Side-chain changes in a minibinder against bacterial selenophosphate synthetase

Target, selenophosphate synthetase: MSENSIRLTQYSHGAGCGCKISPKVLETILHSEQAKFVDPNLLVGNETRDDAAVYDLGNGTSVISTTDFFMPIVDNPFDFGRIAATNAISDIFAMGGKPIMAIAILGWPINKLSPEIAREVTEGGRYACRQAGIALAGGHSIDAPEPIFGLAVTGIVPTERVKKNSTAQAGCKTVPDETAGDRRSYHG

Starting binder: GPSRQERLMRRMVQQLMELIEILQRELEKSESGDHPDDSEQVRATRRVARRLLRKYPKVLAMLS

Predicted complex (target, then binder):
């Protein structure tokens, strides 16, 4: 069966907002009564942004870690892989960072959909990584009742840019007019 | 001349523009008269596609 004849969206149950866990349910899942581990080098994380975590390496560079995945939103497997991978990679760019590598997250209903279709999804992800100048360097997969694909992406960003972005977000309406010419606060 | 990072950012812009077109076509397909049983899946897919279509122009602005 060619990937052009497959309709991946038929395998997405779609219940709830594109399978996104509600904020209230997520709060319950993430609640912890363990002693809080506080790391002052974790500049962006749990309670400030939900797009990525940012850790100060102490040498002027911070590392960004982000992950995102979802069920098919288009029928074509290659395009689904491209979209899912690009979405995860874009979180690095949204932080003003540079992606450096990615690993795949794959769930696949082996008894319902052929591995050859999954390969087309991962090929779409690999293509997207190539366009961003990074390798799809590995991954993890499970037998799952519905197809899921996405990436964990590692990137880097100047630490000063992270601190500027936090200050700008916190109350300064710094017009991204720094974007209107030769300076962008979100440039990598 | 443009740095390697600038060339990669331009390539990423082109990819985002292509994916915007793909998502727009997907939204057009899902807005046709659908069966009621398909509408929940279609609605969820449309919500994700619309979310990405709101996100990608913001990412494009940051890359340019």
């Amino acid at each position: 069966m060619s990937e052009n004849s497959i309709r991946l969206t038929q395998y997405s149950h779609g219940a709830g907002c594109g399978c996104k866990i509600s904020p209230k349910v997520l709060e319950t899942i993430l609640h912890s009564e363990q002693a809080k581990f506080v790391d002052p080098n974790l500049l962006v994380g749990n309670e400030t942004r939900d797009d990525a975590a940012v850790y100060d390496l102490g040498n002027g560079t911070s590392v960004i870690s982000t992950t995102d995945f979802f069920m098919p939103i288009v029928d074509n497997p290659f395009d689904f892989g491209r979209i899912a991978a690009t979405n995860a990679i874009s979180d690095i760019f949204a932080m003003g960072g540079k992606p450096i590598m990615a690993i795949a997250i794959l769930g696949w209903p082996i008894n319902k959909l052929s591995p050859e279709i999954a390969r087309e999804v991962t090929e779409g992800g690999r293509y997207a990584c190539r366009q961003a100048g990074i390798a799809l360097a590995g991954g993890h997969s499970i037998d799952a009742p519905e197809p899921i694909f996405g990436l964990a992406v590692t990137g880097i960003v100047p630490t000063e840019r992270v601190k500027k972005n936090s200050t700008a977000q916190a109350g300064c309406k710094t017009v991204p007019d720094e974007t209107a010419g030769d300076r962008r606060s979100y440039h990598g | 001349g443009p740095s390697r990072q600038e060339r990669l950012m331009r390539r990423m812009v082109q990819q985002l523009m292509e994916l915007i077109e793909i998502l727009q076509r997907e939204l057009e397909k899902s807005e046709s008269g659908d069966h009621p049983d398909d509408s929940e899946q279609v609605r969820a897919t449309r919500r994700v596609a619309r979310r990405l279509l709101r996100k990608y122009p913001k990412v494009l602005a940051m890359l340019s």

All structures and effects on binding described here are computer predictions, not measurements.

Round 1 makes the change L16N in the binder's first helix, where the leucine only grazes target T86. The calculation disfavors it, and the starting design remains the current lead. N16 brushes target T86 and S90, while binder K55 loses its hydrogen bond to S90. The asparagine probably gives up helix stability without finding a polar partner in return.

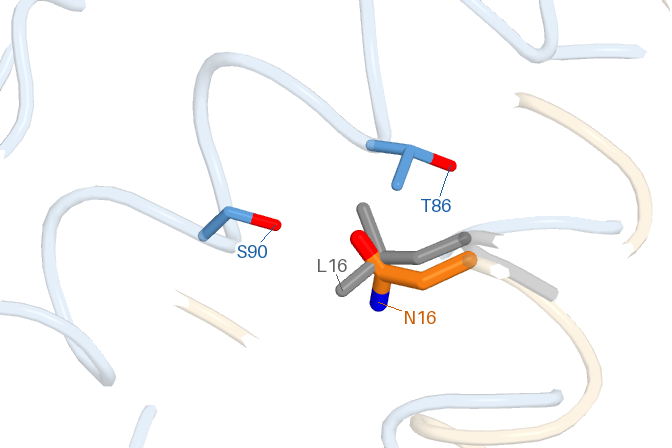
L16N beside target T86 and S90, with the old side chain in gray, the new one in orange and target residues in blue. In every panel, a dashed line is a polar contact in that particular model; a bond that most other predictions lack is treated as absent in the text.

Round 2 tries Q15L in the first helix. The glutamine hydrogen-bonds to target R82 and T86 and rests against Q131. This change is favored, and the design becomes the current lead. L15 lies against target R82, Y127, A128 and Q131. Binder Y56 gains a hydrogen bond to the backbone of target I83, while binder K29 loses a salt bridge to target D75. Covering the ring, methyl group and side-chain carbons of this helical patch seems worth more than the glutamine's hydrogen bonds.

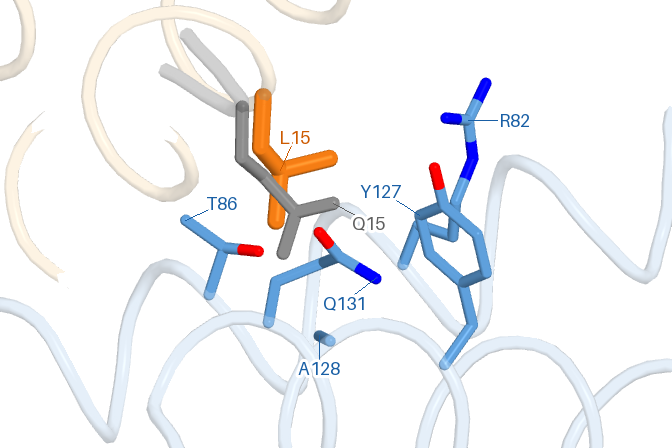
Q15L with target R82, T86, Y127, A128 and Q131.

Round 3 tests L15Y, replacing the leucine that contacts target R82, Y127, A128 and Q131. The calculation disfavors the tyrosine. It keeps all four neighbors and adds a hydrogen bond to target T86, but binder R11 and L16 lose packing and the bond from Y56 to target I83 disappears. The larger ring may unsettle the fit around it.

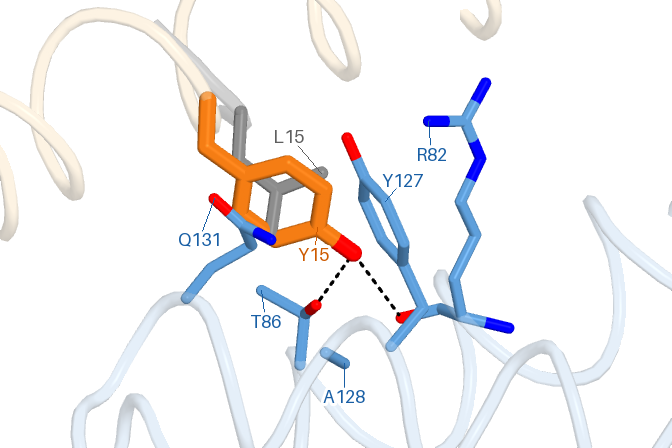
L15Y with target R82, T86, Y127, A128 and Q131.

Round 4 introduces R4E near the start of the first helix, where the arginine just reaches target G133. The calculation is indifferent, and the current lead stays. E4 has no lasting target contact, so this position appears too peripheral for a charge reversal to matter. Contacts gained by binder K29 and Q41 bring no net benefit.

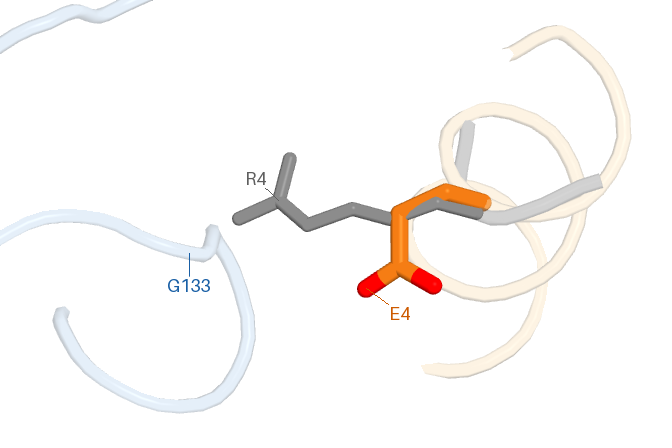
R4E near target G133.

Round 5 is L19F, at a first-helix leucine seated against target R82, I83 and T86. It is strongly disfavored. F19 has the same three partners, and a few contacts appear elsewhere, but binder R11 loses its hydrogen bonds to the backbone of target R130 and Q131, and M12 leaves Q131. A rigid ring may be too bulky here, prying the helix away from those residues.

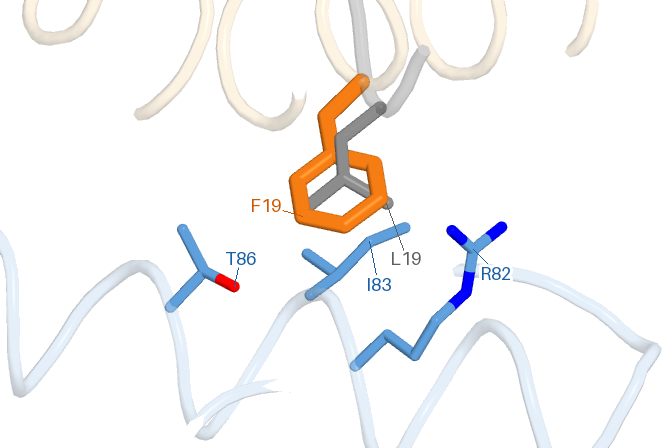
L19F against target R82, I83 and T86.

Round 6 shortens a second-helix side chain with E40D. The glutamate skims target A15. The change is neutral in the calculation and is not kept. D40 skims target G14 instead, and exchanging one marginal loop contact for another at the same charge plausibly matters little.

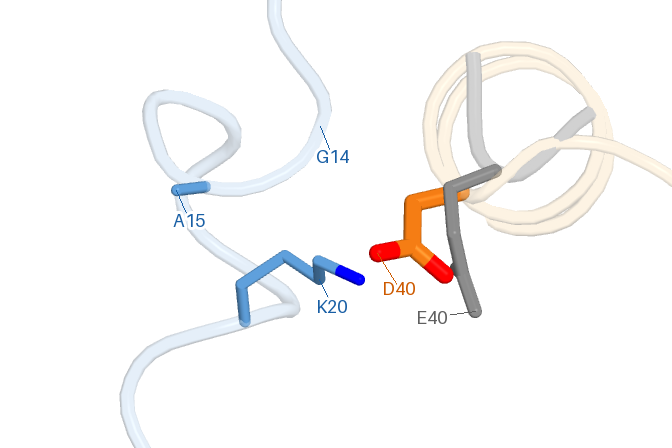
E40D near target G14, A15 and K20.

Round 7 combines R11Y+L19H+L63Y. In the first helix, R11 bonds to the backbone of target R130 and Q131, and L19 sits on R82, I83 and T86. At the end of the second helix, L63 meets target F93. The calculation strongly disfavors the set and cannot place the binder reliably. Removing the arginine's hydrogen bonds and putting polar rings at two nonpolar contacts could each be costly, but their effects cannot be separated.

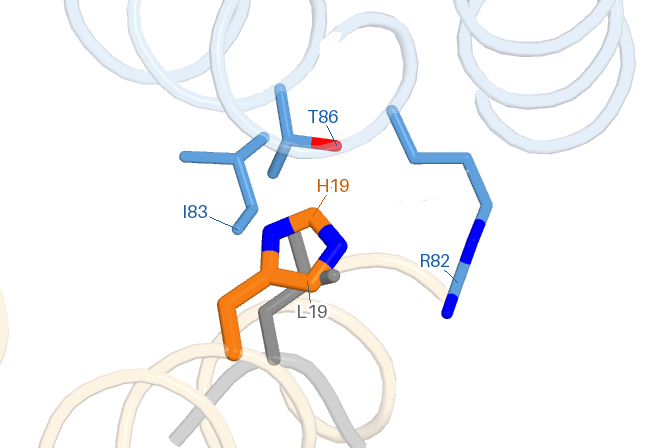
L19H with target R82, I83 and T86.

Round 8 makes L23A in the first helix, where the leucine leans on target I83. The alanine is heavily disfavored. It no longer holds a contact with the target, and binder K55 loses its bond to target S90. The single nonpolar contact with I83 seems important, and a methyl group is too short to supply it.

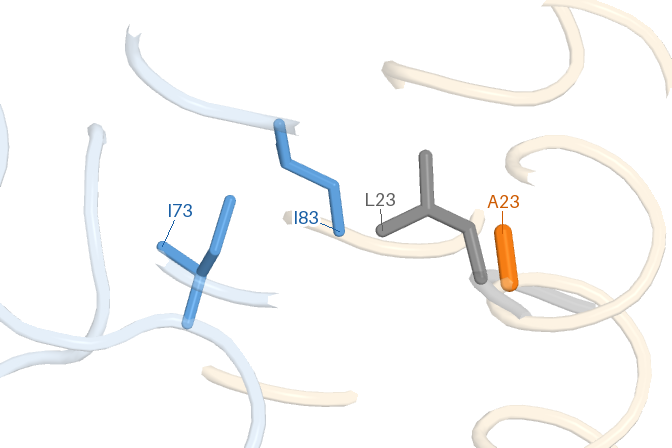
L23A near target I73 and I83.

Round 9 brings in E18M+L23F+M62Y. First-helix E18 forms a salt bridge with target R82 and L23 contacts I83, while second-helix M62 rests on target A94. The combination is disfavored, and the binder adopts a different pose. M18 lies along target R82, Y127 and A128, F23 hardly reaches I83, and Y62 has no stable partner. The new packing apparently fails to repay a lost charge pair and two diminished contacts, though no single change can be blamed.

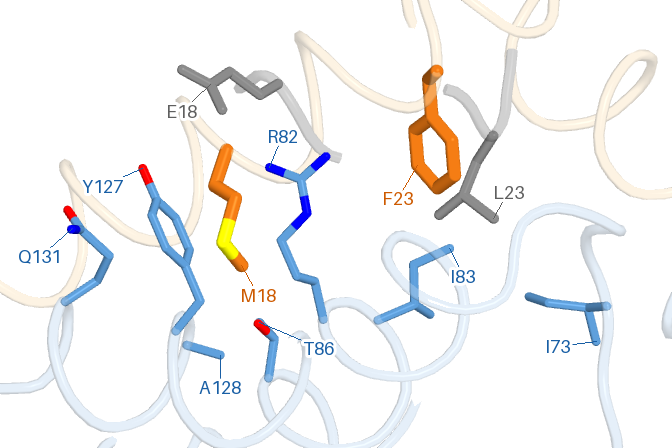
E18M and L23F with target I73, R82, I83, T86, Y127, A128 and Q131.

Round 10 tests M12E. This first-helix methionine nestles against target F93, Q131 and A132. The calculation strongly disfavors the glutamate. E12 touches target S90 and F93 and bonds to the S90 backbone, but the pose shifts, binder R11 loses both backbone hydrogen bonds, and L15 leaves target R82. Burying a charge in this largely nonpolar site probably costs more than one hydrogen bond returns.

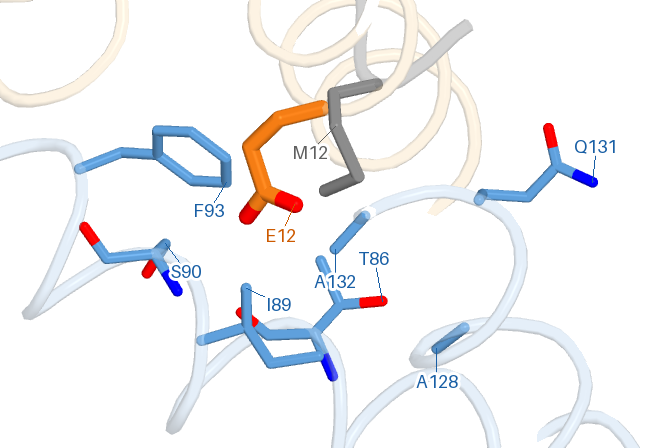
M12E among target T86, I89, S90, F93, A128, Q131 and A132.

Round 11 applies E26S+R51L+K55D. First-helix E26 grazes target I73 and V74, and second-helix R51 grazes K20. Nearby, binder K55 hydrogen-bonds to target N87 and S90 and pairs with D91. The set is strongly disfavored. S26 retains its faint contacts, while L51 and D55 make no steady ones. K55D is the likeliest cause, since it removes a polar network and puts a negative charge near target D91, but it is not tested alone.

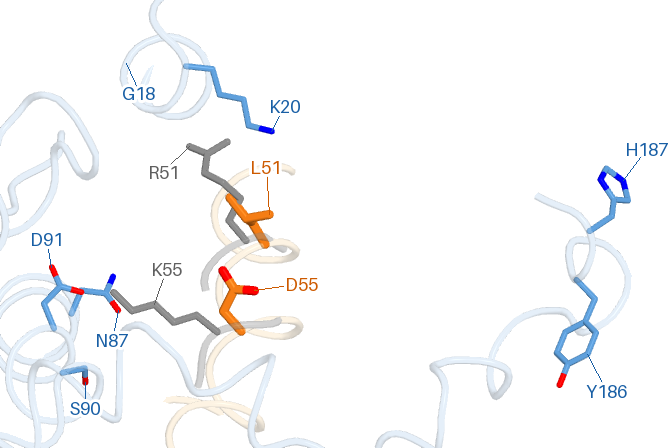
K55D and R51L with target G18, K20, N87, S90, D91, Y186 and H187.

Round 12 tries L15F+E40D+R51Q. L15 covers target R82, Y127, A128 and Q131, while E40 and R51 lightly touch target A15 and K20, respectively. The calculation disfavors this design. F15 adds target T86 to its neighbors, D40 skims the A15 loop, and Q51 is out of contact. Binder V59 gains target F93, but L16 and M62 lose packing and Y56 loses its backbone bond. Since E40D alone is neutral and the losses resemble those with L15Y, the ring is suspect, although R51Q may contribute.

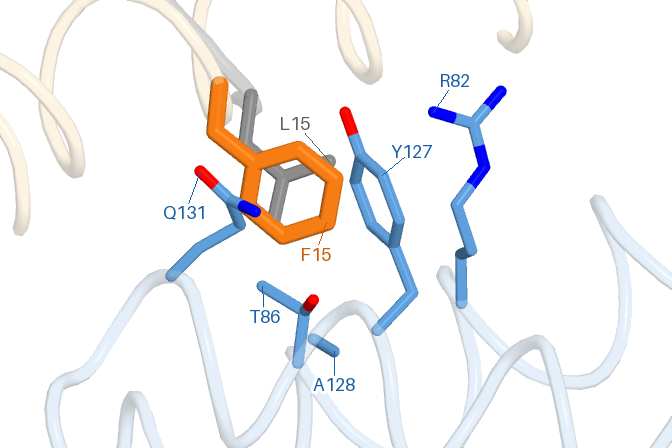
L15F with target R82, T86, Y127, A128 and Q131.

Round 13 makes L15V alone, at the same leucine on target R82, Y127, A128 and Q131. Valine is disfavored. It reaches only Q131, and the bond from binder Y56 to target I83 is again lost. Leucine seems to be the fitting size here, with valine too short and the aromatic rings too bulky.

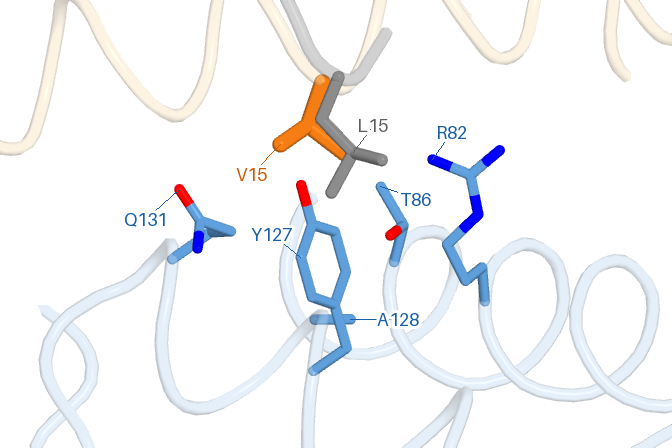
L15V with target R82, T86, Y127, A128 and Q131.

Round 14 joins R4T+L15F+E18A, all in the first helix. R4 brushes target G133, L15 occupies the patch around target Y127, and E18 pairs with target R82. The calculation strongly disfavors the trio and finds no trustworthy pose. Position 4 tolerates a change in round 4, so a ring at 15 together with the missing salt bridge is the more plausible explanation.

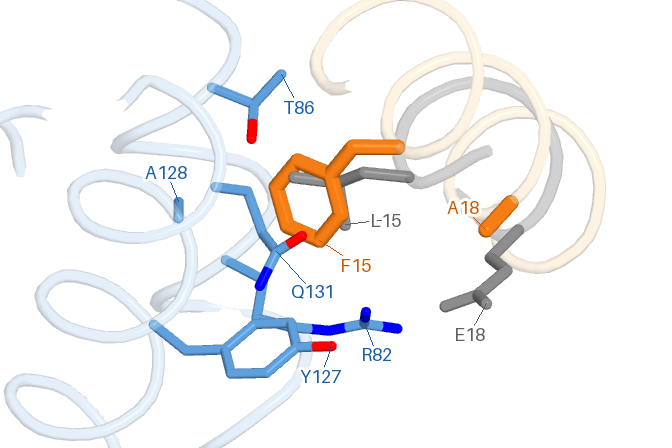
L15F and E18A with target R82, T86, Y127, A128 and Q131.

Round 15 is M12R+E18A+E26F, also in the first helix. M12 contacts target F93, Q131 and A132, E18 pairs with R82, and E26 just touches I73 and V74. This set is heavily disfavored, and the binder's placement is uncertain. A charge at 12 may be unwelcome, as in round 10, but the lost salt bridge and the new ring at 26 could share the cost.

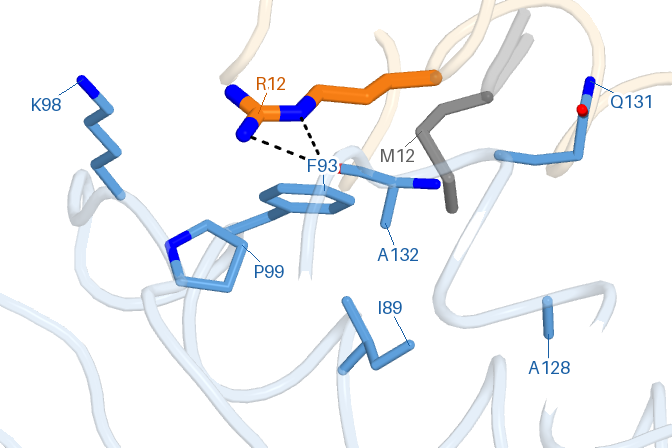
M12R with target I89, F93, K98, P99, A128, Q131 and A132.

Round 16 introduces M17Q+D37A+D38K. M17 is in the first helix and the aspartates are in the loop between the helices, and none holds a steady target contact. The calculation favors the set, and all three changes enter the current lead. K38 hydrogen-bonds to the backbone of target S12, while Q17 and A37 remain out of contact. The pose shifts, letting binder Q41 and T45 bond to the backbone of target I73. L15 trades target R82 and Y127 for T86, and R11 loses its bond to R130. The new backbone bonds or the less negative loop may help, but the contacts do not single out a cause.

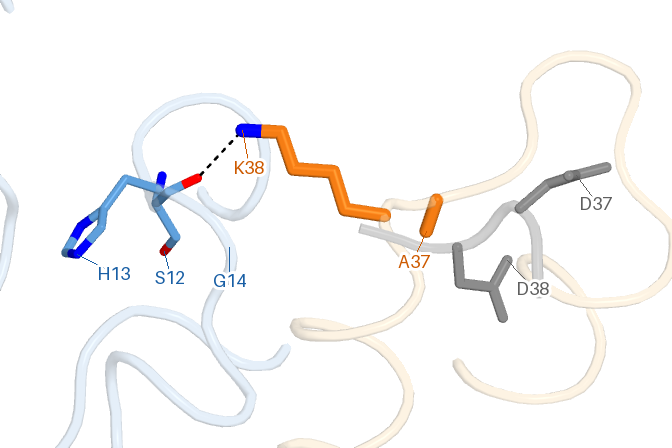
D38K and D37A near target S12, H13 and G14, with the old binder laid onto the new pose.

Round 17 tests M12Y+Q41R+P57R. M12 sits against target F93, Q131 and A132. In the second helix, Q41 touches target T9 and bonds to the I73 backbone, while P57 has no lasting contact. This combination is favored and is carried forward as the current lead. Y12 keeps the methionine's partners, adds target T86 and I89, and hydrogen-bonds to the T86 backbone and to both backbone and side chain of S90. R41 only skims the target from T9 to A15, and R57 stays out of contact. In the shifted pose, binder R11 regains target R130, L15 regains Y127 and L52 meets F70, though T45 loses its backbone bond. Tyrosine plausibly suits the site by filling nonpolar space while satisfying polar groups without a charge. Removing a helical proline may also help, so the credit belongs to the set.

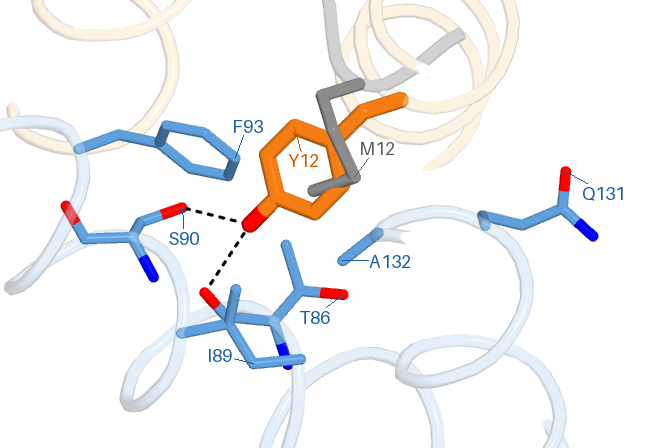
M12Y among target T86, I89, S90, F93, Q131 and A132.

Round 18 makes Y56Q in the second helix. The tyrosine lies on target T86 and N87 and hydrogen-bonds to the backbone of I83. The calculation strongly disfavors the change. Q56 holds no target contact, binder Y12 loses both bonds to target S90, and T45 leaves I73. Gains elsewhere, including a salt bridge from binder R51 to target D68, do not compensate. Glutamine seems unable to reproduce the ring's breadth or the hydroxyl's reach.

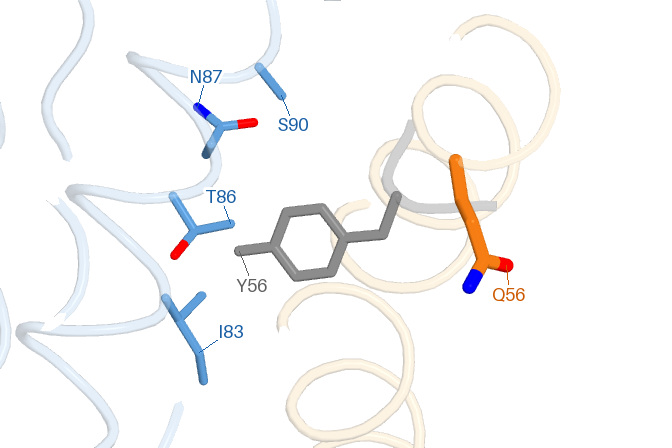
Y56Q with target I83, T86, N87 and S90.

The best design overall comes from round 17 and carries M12Y+Q15L+M17Q+D37A+D38K+Q41R+P57R. The calculation favors it by a wide margin over the start and models its interface with confidence.

Final binder: GPSRQERLMRRYVQLLQELIEILQRELEKSESGDHPAKSERVRATRRVARRLLRKYRKVLAMLS

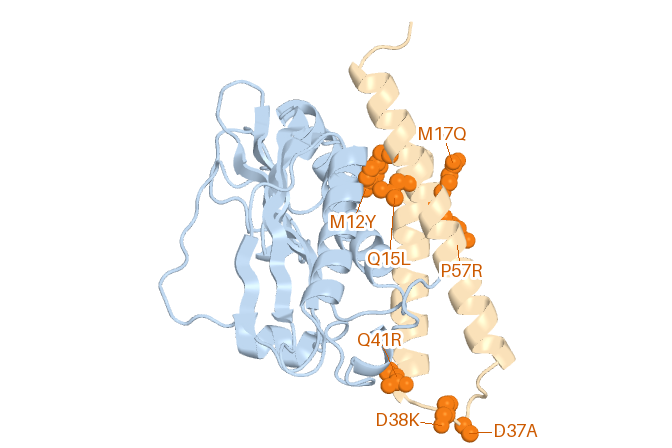
The final complex, with the target in pale blue, the binder in pale orange and side chains that differ from the start as orange spheres.

The predictions favor a binder that covers the target helix from R82 to A94 and the neighboring patch from Y127 to A132 with closely fitted side chains. Leucine is preferred at binder positions 15, 19 and 23, facing target Y127 and A128, R82 to T86, and I83, respectively. Tyrosine at 56 supplies both packing and a backbone hydrogen bond, and tyrosine at 12 does likewise beside target S90 and F93, though its benefit is seen only alongside other changes. Binder T45, V48 and L52 extend the packing over target I73 and F70, and V59, M62 and L63 cover F93 and A94.

Around this core, the favored designs keep binder R11 at the target backbone near R130, E18 against target R82, and K55 against target N87 and D91, although these three are only ever changed in combinations. Positions 4 and 40 tolerate the changes tried. The predictions argue against charge at 12, aromatic rings at 15 or 19, asparagine at 16, and smaller side chains at 15, 23 or 56.